# Editing a nanobody against TolA

The starting design was a nanobody directed at TolA, an inner membrane protein involved in cell envelope integrity.

Target sequence: MNRKVYLLAATLLIGCQGNDQQSQKQKQEFRVVNSWANDFINAVMGDFSDINEYAGRSCTIRVHQPKGSHKITGMRVVEGDTRLCIAATKAIQAASDKGVLPLTPGPVGEEFPLDINP

Starting nanobody: QVQLQESGGGLVQAGGSLRLSCAASGRTLFLNSIAWFRQTPGKEREFVAAIRLIDDDTLYADSVKGRLTISRGNAKNTVSLQMNVLKPDDTAVYYCAARPFLFSRRYRYWGQGTQVTVSS

The two are predicted to dock like this:
């Protein structure tokens, strides 16, 4: 009984070692994107205080923001609730007009999706 | 957009084990977490486990703690659910789901599901 448990735990540790190297690289990329995403949210929330009124609705917007720019050059609603998407587009555009959007890091690129699911 | 595909389901006797896998493709760097849910006919979908992608922090439903383990898979953009000491009550369709970062409070992307059947 106990030896079978130890063997299973050892097998899991070996798999975790292989996954740890790949996982650490992926976690680094996710950390870069997560830090950027938090800054992006903070910049947009200044003009999106009513987002919670759209709870349960969704909107997907594709944004184009050139490297080195605090402003977007394009937005396209891909799908979602019409009223939420209008409100989100206005908030993102306002943040862009103010020049408060963060610069995009390398992993994000110049075109990225925004999934809005309050 | 993200696509999710489950694999590894099947028939197993009580006390046995299965390992489910979820492969994510598309814009996966924009995901916050990946989770497993399960559903039996006539019941609501039940949360099983989740893993947060920036640091591998995990969360489990009380009903599965100690028997099921969520982890990163060996392949890029995969997540696994190791299922041990399986019981007939674990019989369900298991779904992989993903929650994006920006302005998202819900799991938005869902796989098609994989059937797990535990016989007595």

All structures and binding effects here are predictions, not experimental findings. Numbering is sequential along each chain, and residues belong to the binder unless marked as the target's.

In CDR3, Leu102 and Phe103 lay against a hydrophobic surface including target Trp36, Ile41 and Ile116, while the backbones of Phe103 and Arg105 paired with that of target Asn117. Leu29 of CDR1 and Leu53 and Ile54 of CDR2 gathered around target Phe30, on a helix. Each round edited the best design so far, called the incumbent.

## Round 1: Leu53 to Met, Arg105 to Leu

Adding Leu53 to Met and Arg105 to Leu was predicted to make binding much weaker. Leu53 had touched target Phe30, and Arg105 target Pro118. The variant could not be placed reliably, leaving the cause unclear.

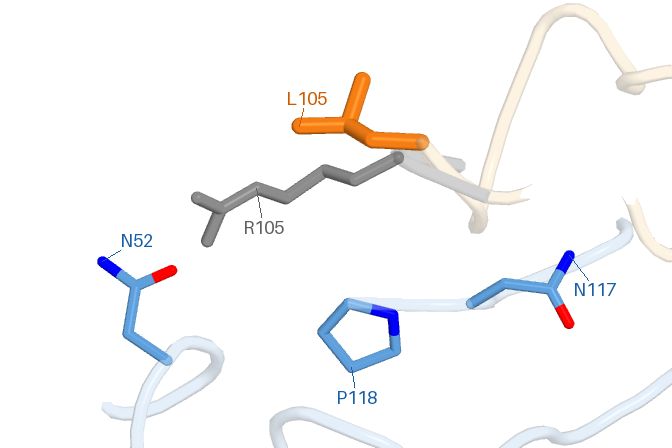
Arg105 to Leu, overlaid on the earlier pose, with the old side chain gray, the new orange, and target Asn117 and Pro118 blue. Throughout, dashed lines are the polar contacts of just the one model drawn; the description keeps to bonds found in a majority of the models.

## Round 2: Leu29 to Phe, Asp55 to Trp

Leu29 to Phe with Asp55 to Trp rendered the modelled binding far less potent. Leu29 had rested on target Glu29 and Phe30, whereas Asp55 had no stable partner. The rings may have been too bulky, but no dependable pose emerged to show it.

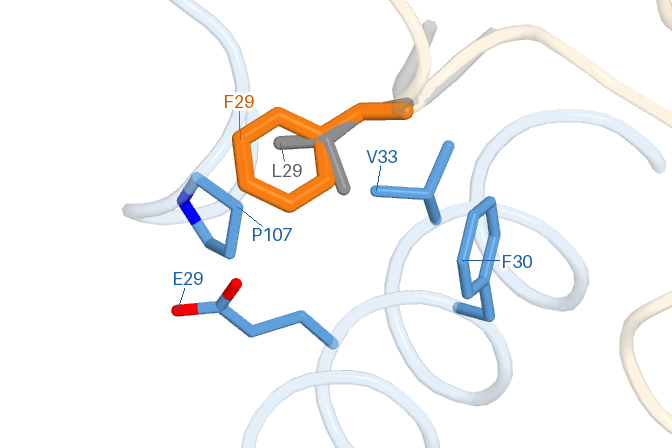
Leu29 to Phe near target Glu29 and Phe30.

## Round 3: Leu102 to Gly, Ser104 to Ala

Once Leu102 to Gly and Ser104 to Ala were introduced, predicted binding weakened. The pose was uncertain, but glycine could not supply leucine's hydrophobic packing, nor alanine the hydroxyl that had bonded to target Asn117.

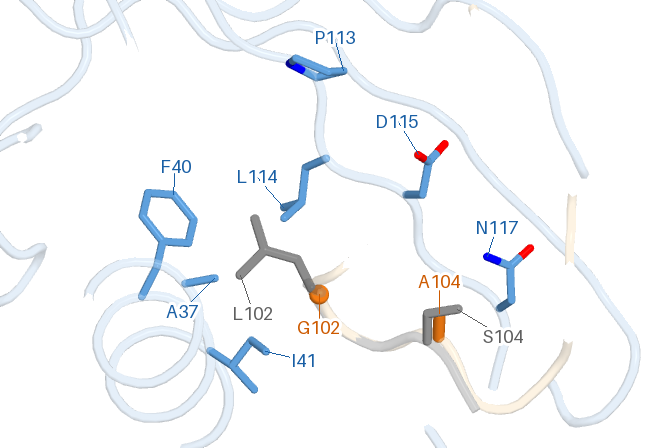
Leu102 to Gly and Ser104 to Ala near target Ala37, Leu114 and Asn117.

## Round 4: Arg27 to Leu, Arg106 to Glu

The verdict on Arg27 to Leu with Arg106 to Glu was likely worse binding. Both arginines had hydrogen-bonded to the target backbone, Arg27 at Val108 and Glu111, and Arg106 at Arg57. Neither new side chain could donate such bonds, a possible explanation, although the placement was unresolved.

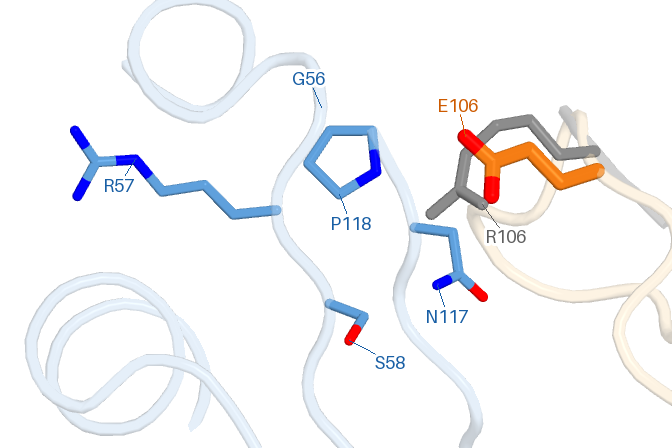
Arg106 to Glu near target Gly56 and Arg57.

## Round 5: Thr28 to Asn

The Thr28 to Asn variant was computed to bind far less tightly than the incumbent. Thr28 had only grazed target Phe30, and the variant had no trustworthy pose, so contacts did not explain the loss.

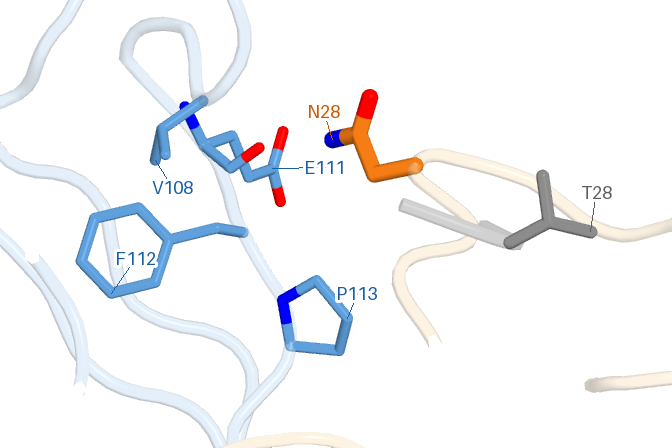
Thr28 to Asn, overlaid on the earlier pose, with target Val108 and Glu111.

## Round 6: Thr28 to Val, Ser104 to Ala

In the modelled complex, Thr28 to Val with Ser104 to Ala left binding about as favorable as before. Val28 brushed target Gln26 and Phe30, and Ala104 gave up the hydrogen bond to target Asn117. That bond appeared dispensable, unless valine compensated.

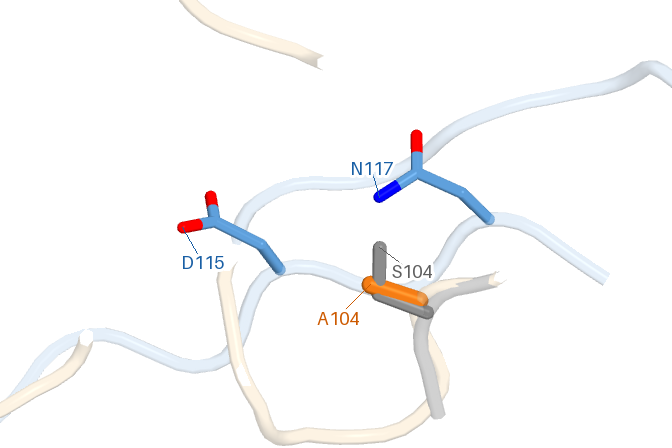
Ser104 to Ala near target Asp115 and Asn117.

## Round 7: Asp56 to Trp, Pro100 to Ile

Adding Asp56 to Trp and Pro100 to Ile was expected to weaken binding greatly. The edits removed the charge that had paired with target Lys27 and the rigid ring that had lain against target Asp115. Either could have mattered, and no clear pose distinguished them.

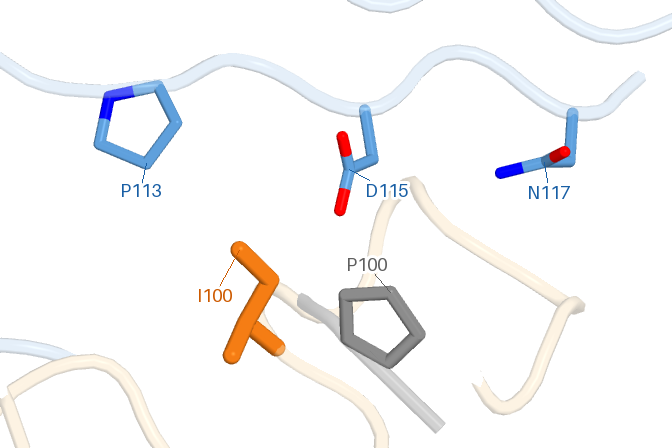
Pro100 to Ile near target Pro113 and Asp115.

## Round 8: Leu102 to Arg, Phe103 to Tyr

Leu102 to Arg with Phe103 to Tyr rendered the binder less potent in prediction. Both original side chains had met nonpolar groups around target Ile41. Burying a charge and a hydroxyl there would probably be costly, though the new arrangement remained uncertain.

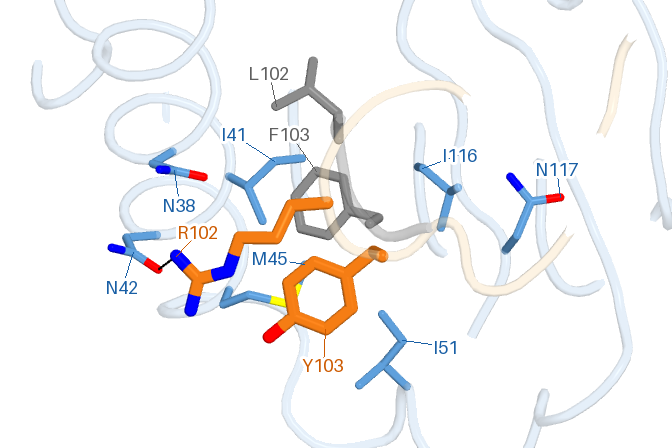
Leu102 to Arg and Phe103 to Tyr near target Ile41, Met45 and Ile51.

## Round 9: Leu29 to Ile, Leu102 to Lys

With Leu29 to Ile and Leu102 to Lys, the nanobody became a weaker binder in the model. No reliable pose was found. Lysine plausibly suited target Trp36 and Leu114 poorly, but altered branching beside target Phe30 could also have contributed.

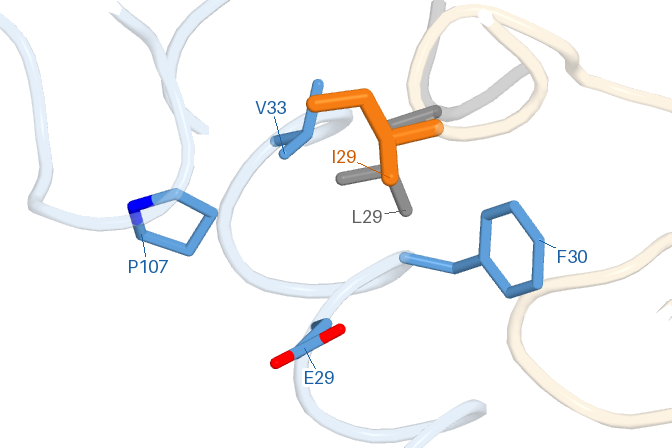
Leu29 to Ile near target Glu29 and Phe30.

## Round 10: Asp55 to Tyr, Ser104 to Gly

In short, Asp55 to Tyr with Ser104 to Gly meant likely much worse binding. Only Ser104 had held a steady contact, with target Asn117. Glycine may have loosened CDR3, but the variant's placement was doubtful and tyrosine's share unknown.

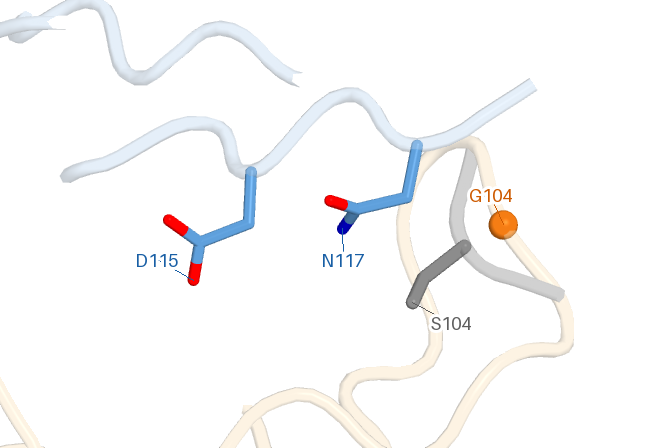
Ser104 to Gly near target Asp115 and Asn117.

## Round 11: Phe103 to Glu

The Phe103 to Glu variant was predicted to bind far less tightly. The ring had nestled among target Ile41, Val44, Met45, Ile51 and Ile116. Although no convincing pose emerged, such a greasy site would presumably not repay a carboxylate for shedding its water. The starting design remained the incumbent.

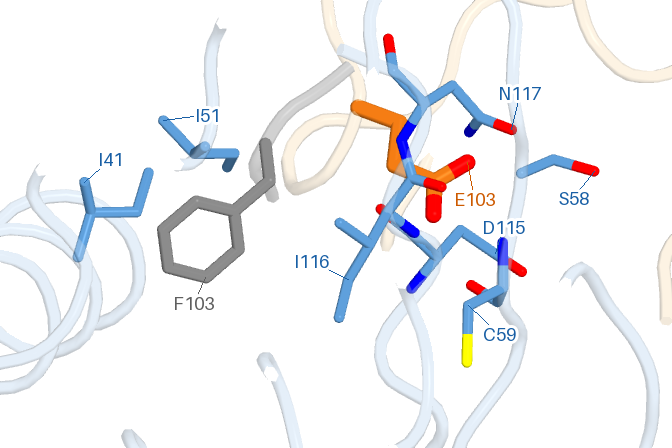
Phe103 to Glu, overlaid on the earlier pose, near target Ile41, Ile51 and Ile116.

## Round 12: Thr28 to Val, Ile54 to Val

In simulation, the variant combining Thr28 to Val and Ile54 to Val bound far more favorably and became the incumbent. Val28 still only skimmed target Phe30, and Val54 kept isoleucine's contacts with target Phe30, Arg31 and Asn34.

Elsewhere, Leu102 and Phe103 gained packing against target Phe40, and Arg106 a hydrogen bond to target Ser58. The smaller residue at 54 may have let the nanobody settle differently, but neither edit was tested alone.

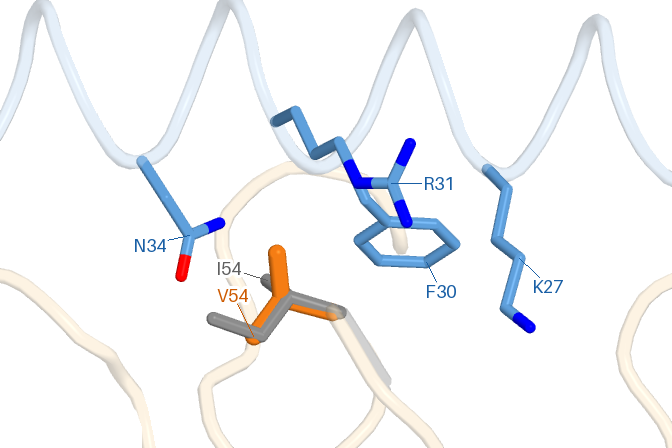
Ile54 to Val near target Phe30, Arg31 and Asn34.

## Round 13: Phe30 to Leu, Arg108 to Lys

Adding Phe30 to Leu and Arg108 to Lys tightened predicted binding, and both were carried forward. Leu30 kept target Pro113 but lost target Trp36, Val108 and Phe112. Lys108 exchanged arginine's salt bridge with target Glu79 for one with target Asp115 and hydrogen-bonded to target Thr60. The shorter cation may have fitted these strands better, though the gain belonged to the pair.

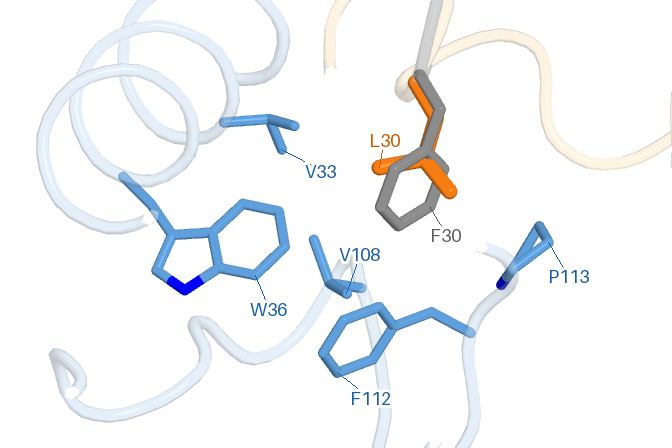
Phe30 to Leu near target Trp36 and Pro113.

## Round 14: Val28 to Tyr

Val28 to Tyr left the binder about equally potent in prediction. The ring turned a glancing contact into packing against target Gln26 and Phe30, apparently to little benefit, and Val28 stayed.

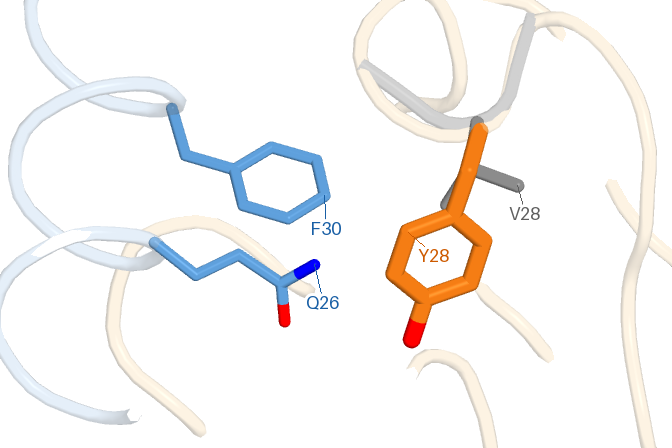
Val28 to Tyr near target Gln26 and Phe30.

## Round 15: Phe101 to Leu

Once Phe101 to Leu was introduced, computed binding became tighter, and the edit was kept. Phenylalanine had touched target Asn34, Ala37, Asn38 and Ile41, whereas leucine met target Val33, Asn34 and Ala37. The smaller side chain probably fitted this helix face better, even though Leu102 lost contact with target Ile41.

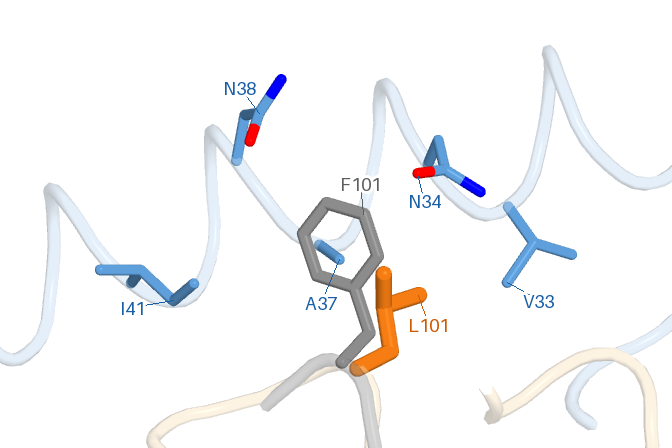
Phe101 to Leu near target Val33, Asn34 and Ala37.

## Round 16: Ser104 to Ala, Lys108 to Arg

The verdict on Ser104 to Ala with Lys108 to Arg was likely no real change, so neither was kept. Arg108 returned to target Glu79. Hydrogen bonds from position 104 to target Asn117 and from Arg106 to target Ser58 disappeared, perhaps offset by new backbone bonds linking Arg105 and Arg106 to target Asn117.

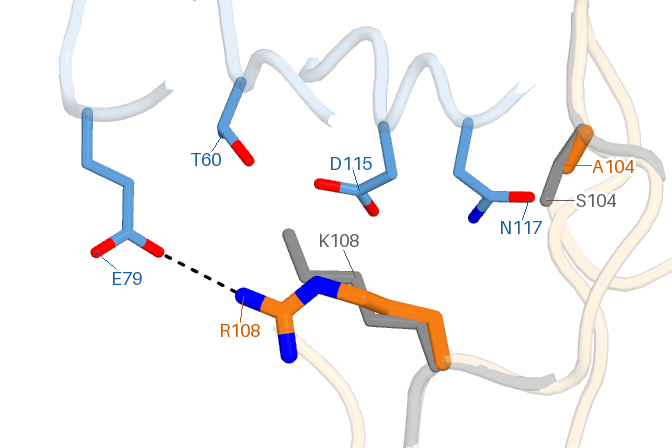
Ser104 to Ala and Lys108 to Arg near target Glu79, Asp115 and Asn117.

## Round 17: Tyr109 to Glu

The Tyr109 to Glu variant was predicted to bind about as tightly as the incumbent, which stayed. Both position 109 and Lys108 let go of target Asp115. Lys108 instead engaged target Ser58 and Asn117, possibly making up the loss.

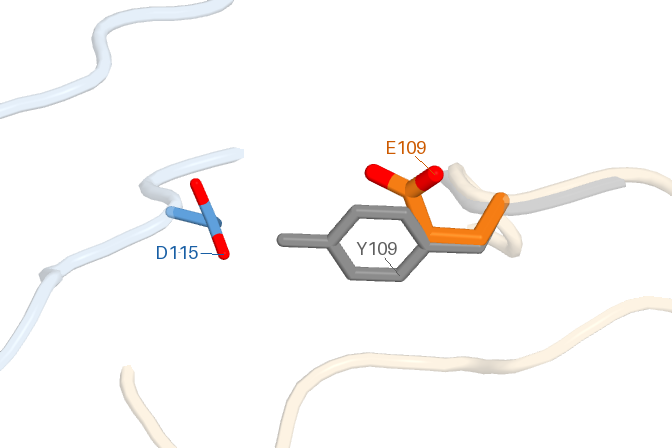
Tyr109 to Glu near target Asp115.

## Round 18: Arg106 to Thr

In simulation, the Arg106 to Thr variant bound about as favorably as the incumbent and was not kept. Arginine had hydrogen-bonded to target Arg57, Ser58 and Pro118, while threonine scarcely reached target Asn117. Water may have satisfied these loop groups equally well.

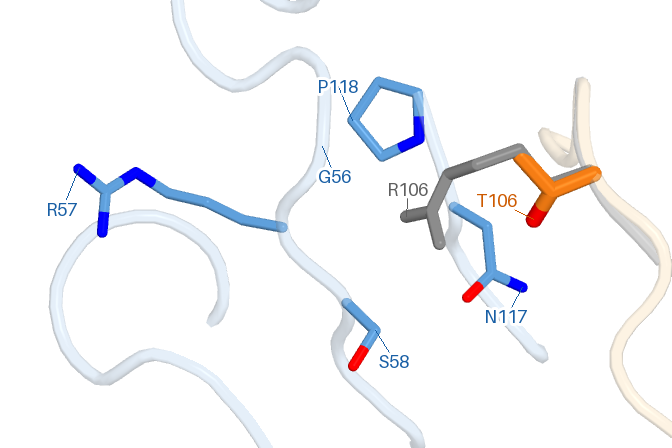
Arg106 to Thr near target Arg57, Ser58 and Pro118.

## Round 19: Leu101 to Phe, Ser104 to Gly

Adding Leu101 to Phe and Ser104 to Gly made predicted binding much weaker, and the incumbent stood. Position 101 lost target Asn34, and hydrogen bonds to target Asn117 and Ser58 disappeared, although Leu102 regained target Ile41. Undoing round 15 probably contributed. Since alanine variants had tolerated losing those bonds, any further cost of glycine may have come from flexibility.

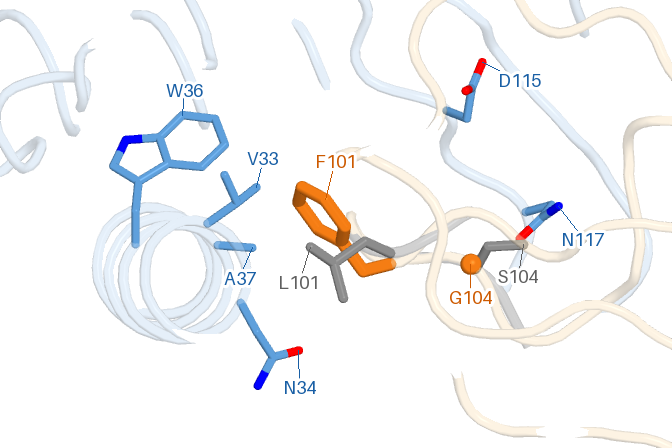
Leu101 to Phe and Ser104 to Gly near target Val33, Ala37 and Asn117.

## The resulting design

The best design, from round 15, carried Thr28 to Val, Phe30 to Leu, Ile54 to Val, Phe101 to Leu and Arg108 to Lys. It was predicted to bind far better than the start.

Final nanobody: QVQLQESGGGLVQAGGSLRLSCAASGRVLLLNSIAWFRQTPGKEREFVAAIRLVDDDTLYADSVKGRLTISRGNAKNTVSLQMNVLKPDDTAVYYCAARPLLFSRRYKYWGQGTQVTVSS

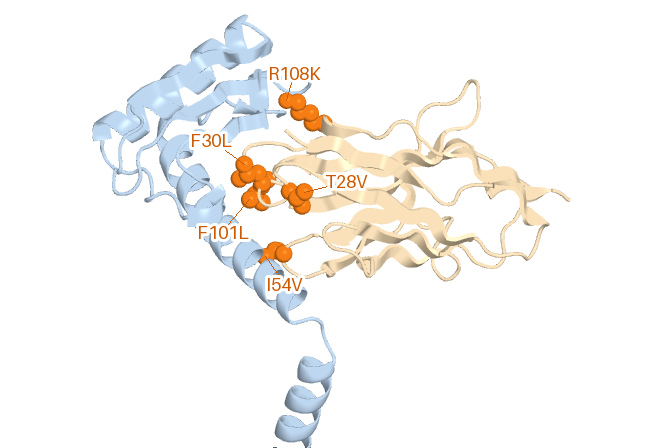
The final complex, with the target pale blue, the binder pale orange and the changed side chains as orange spheres.

## What TolA wanted from a binder

The predictions favored a hydrophobic CDR3 core: Leu101 against the target helix, Leu102 and Phe103 between helix and strand, and backbone pairing with target Asn117. Around target Phe30 they favored aliphatic side chains at 29, 53 and 54. Val54 helped in combination with Val28, as did Leu30 with Lys108, although either cation at 108 found an acidic partner.

Side-chain hydrogen bonds from 106 and 109 appeared individually dispensable, and position 28 accepted valine or tyrosine. The clearest things to avoid were glutamate at 103 and asparagine at 28. On the evidence of paired edits only, the predictions also disfavored glycine at 102 or 104 and a positive charge at 102.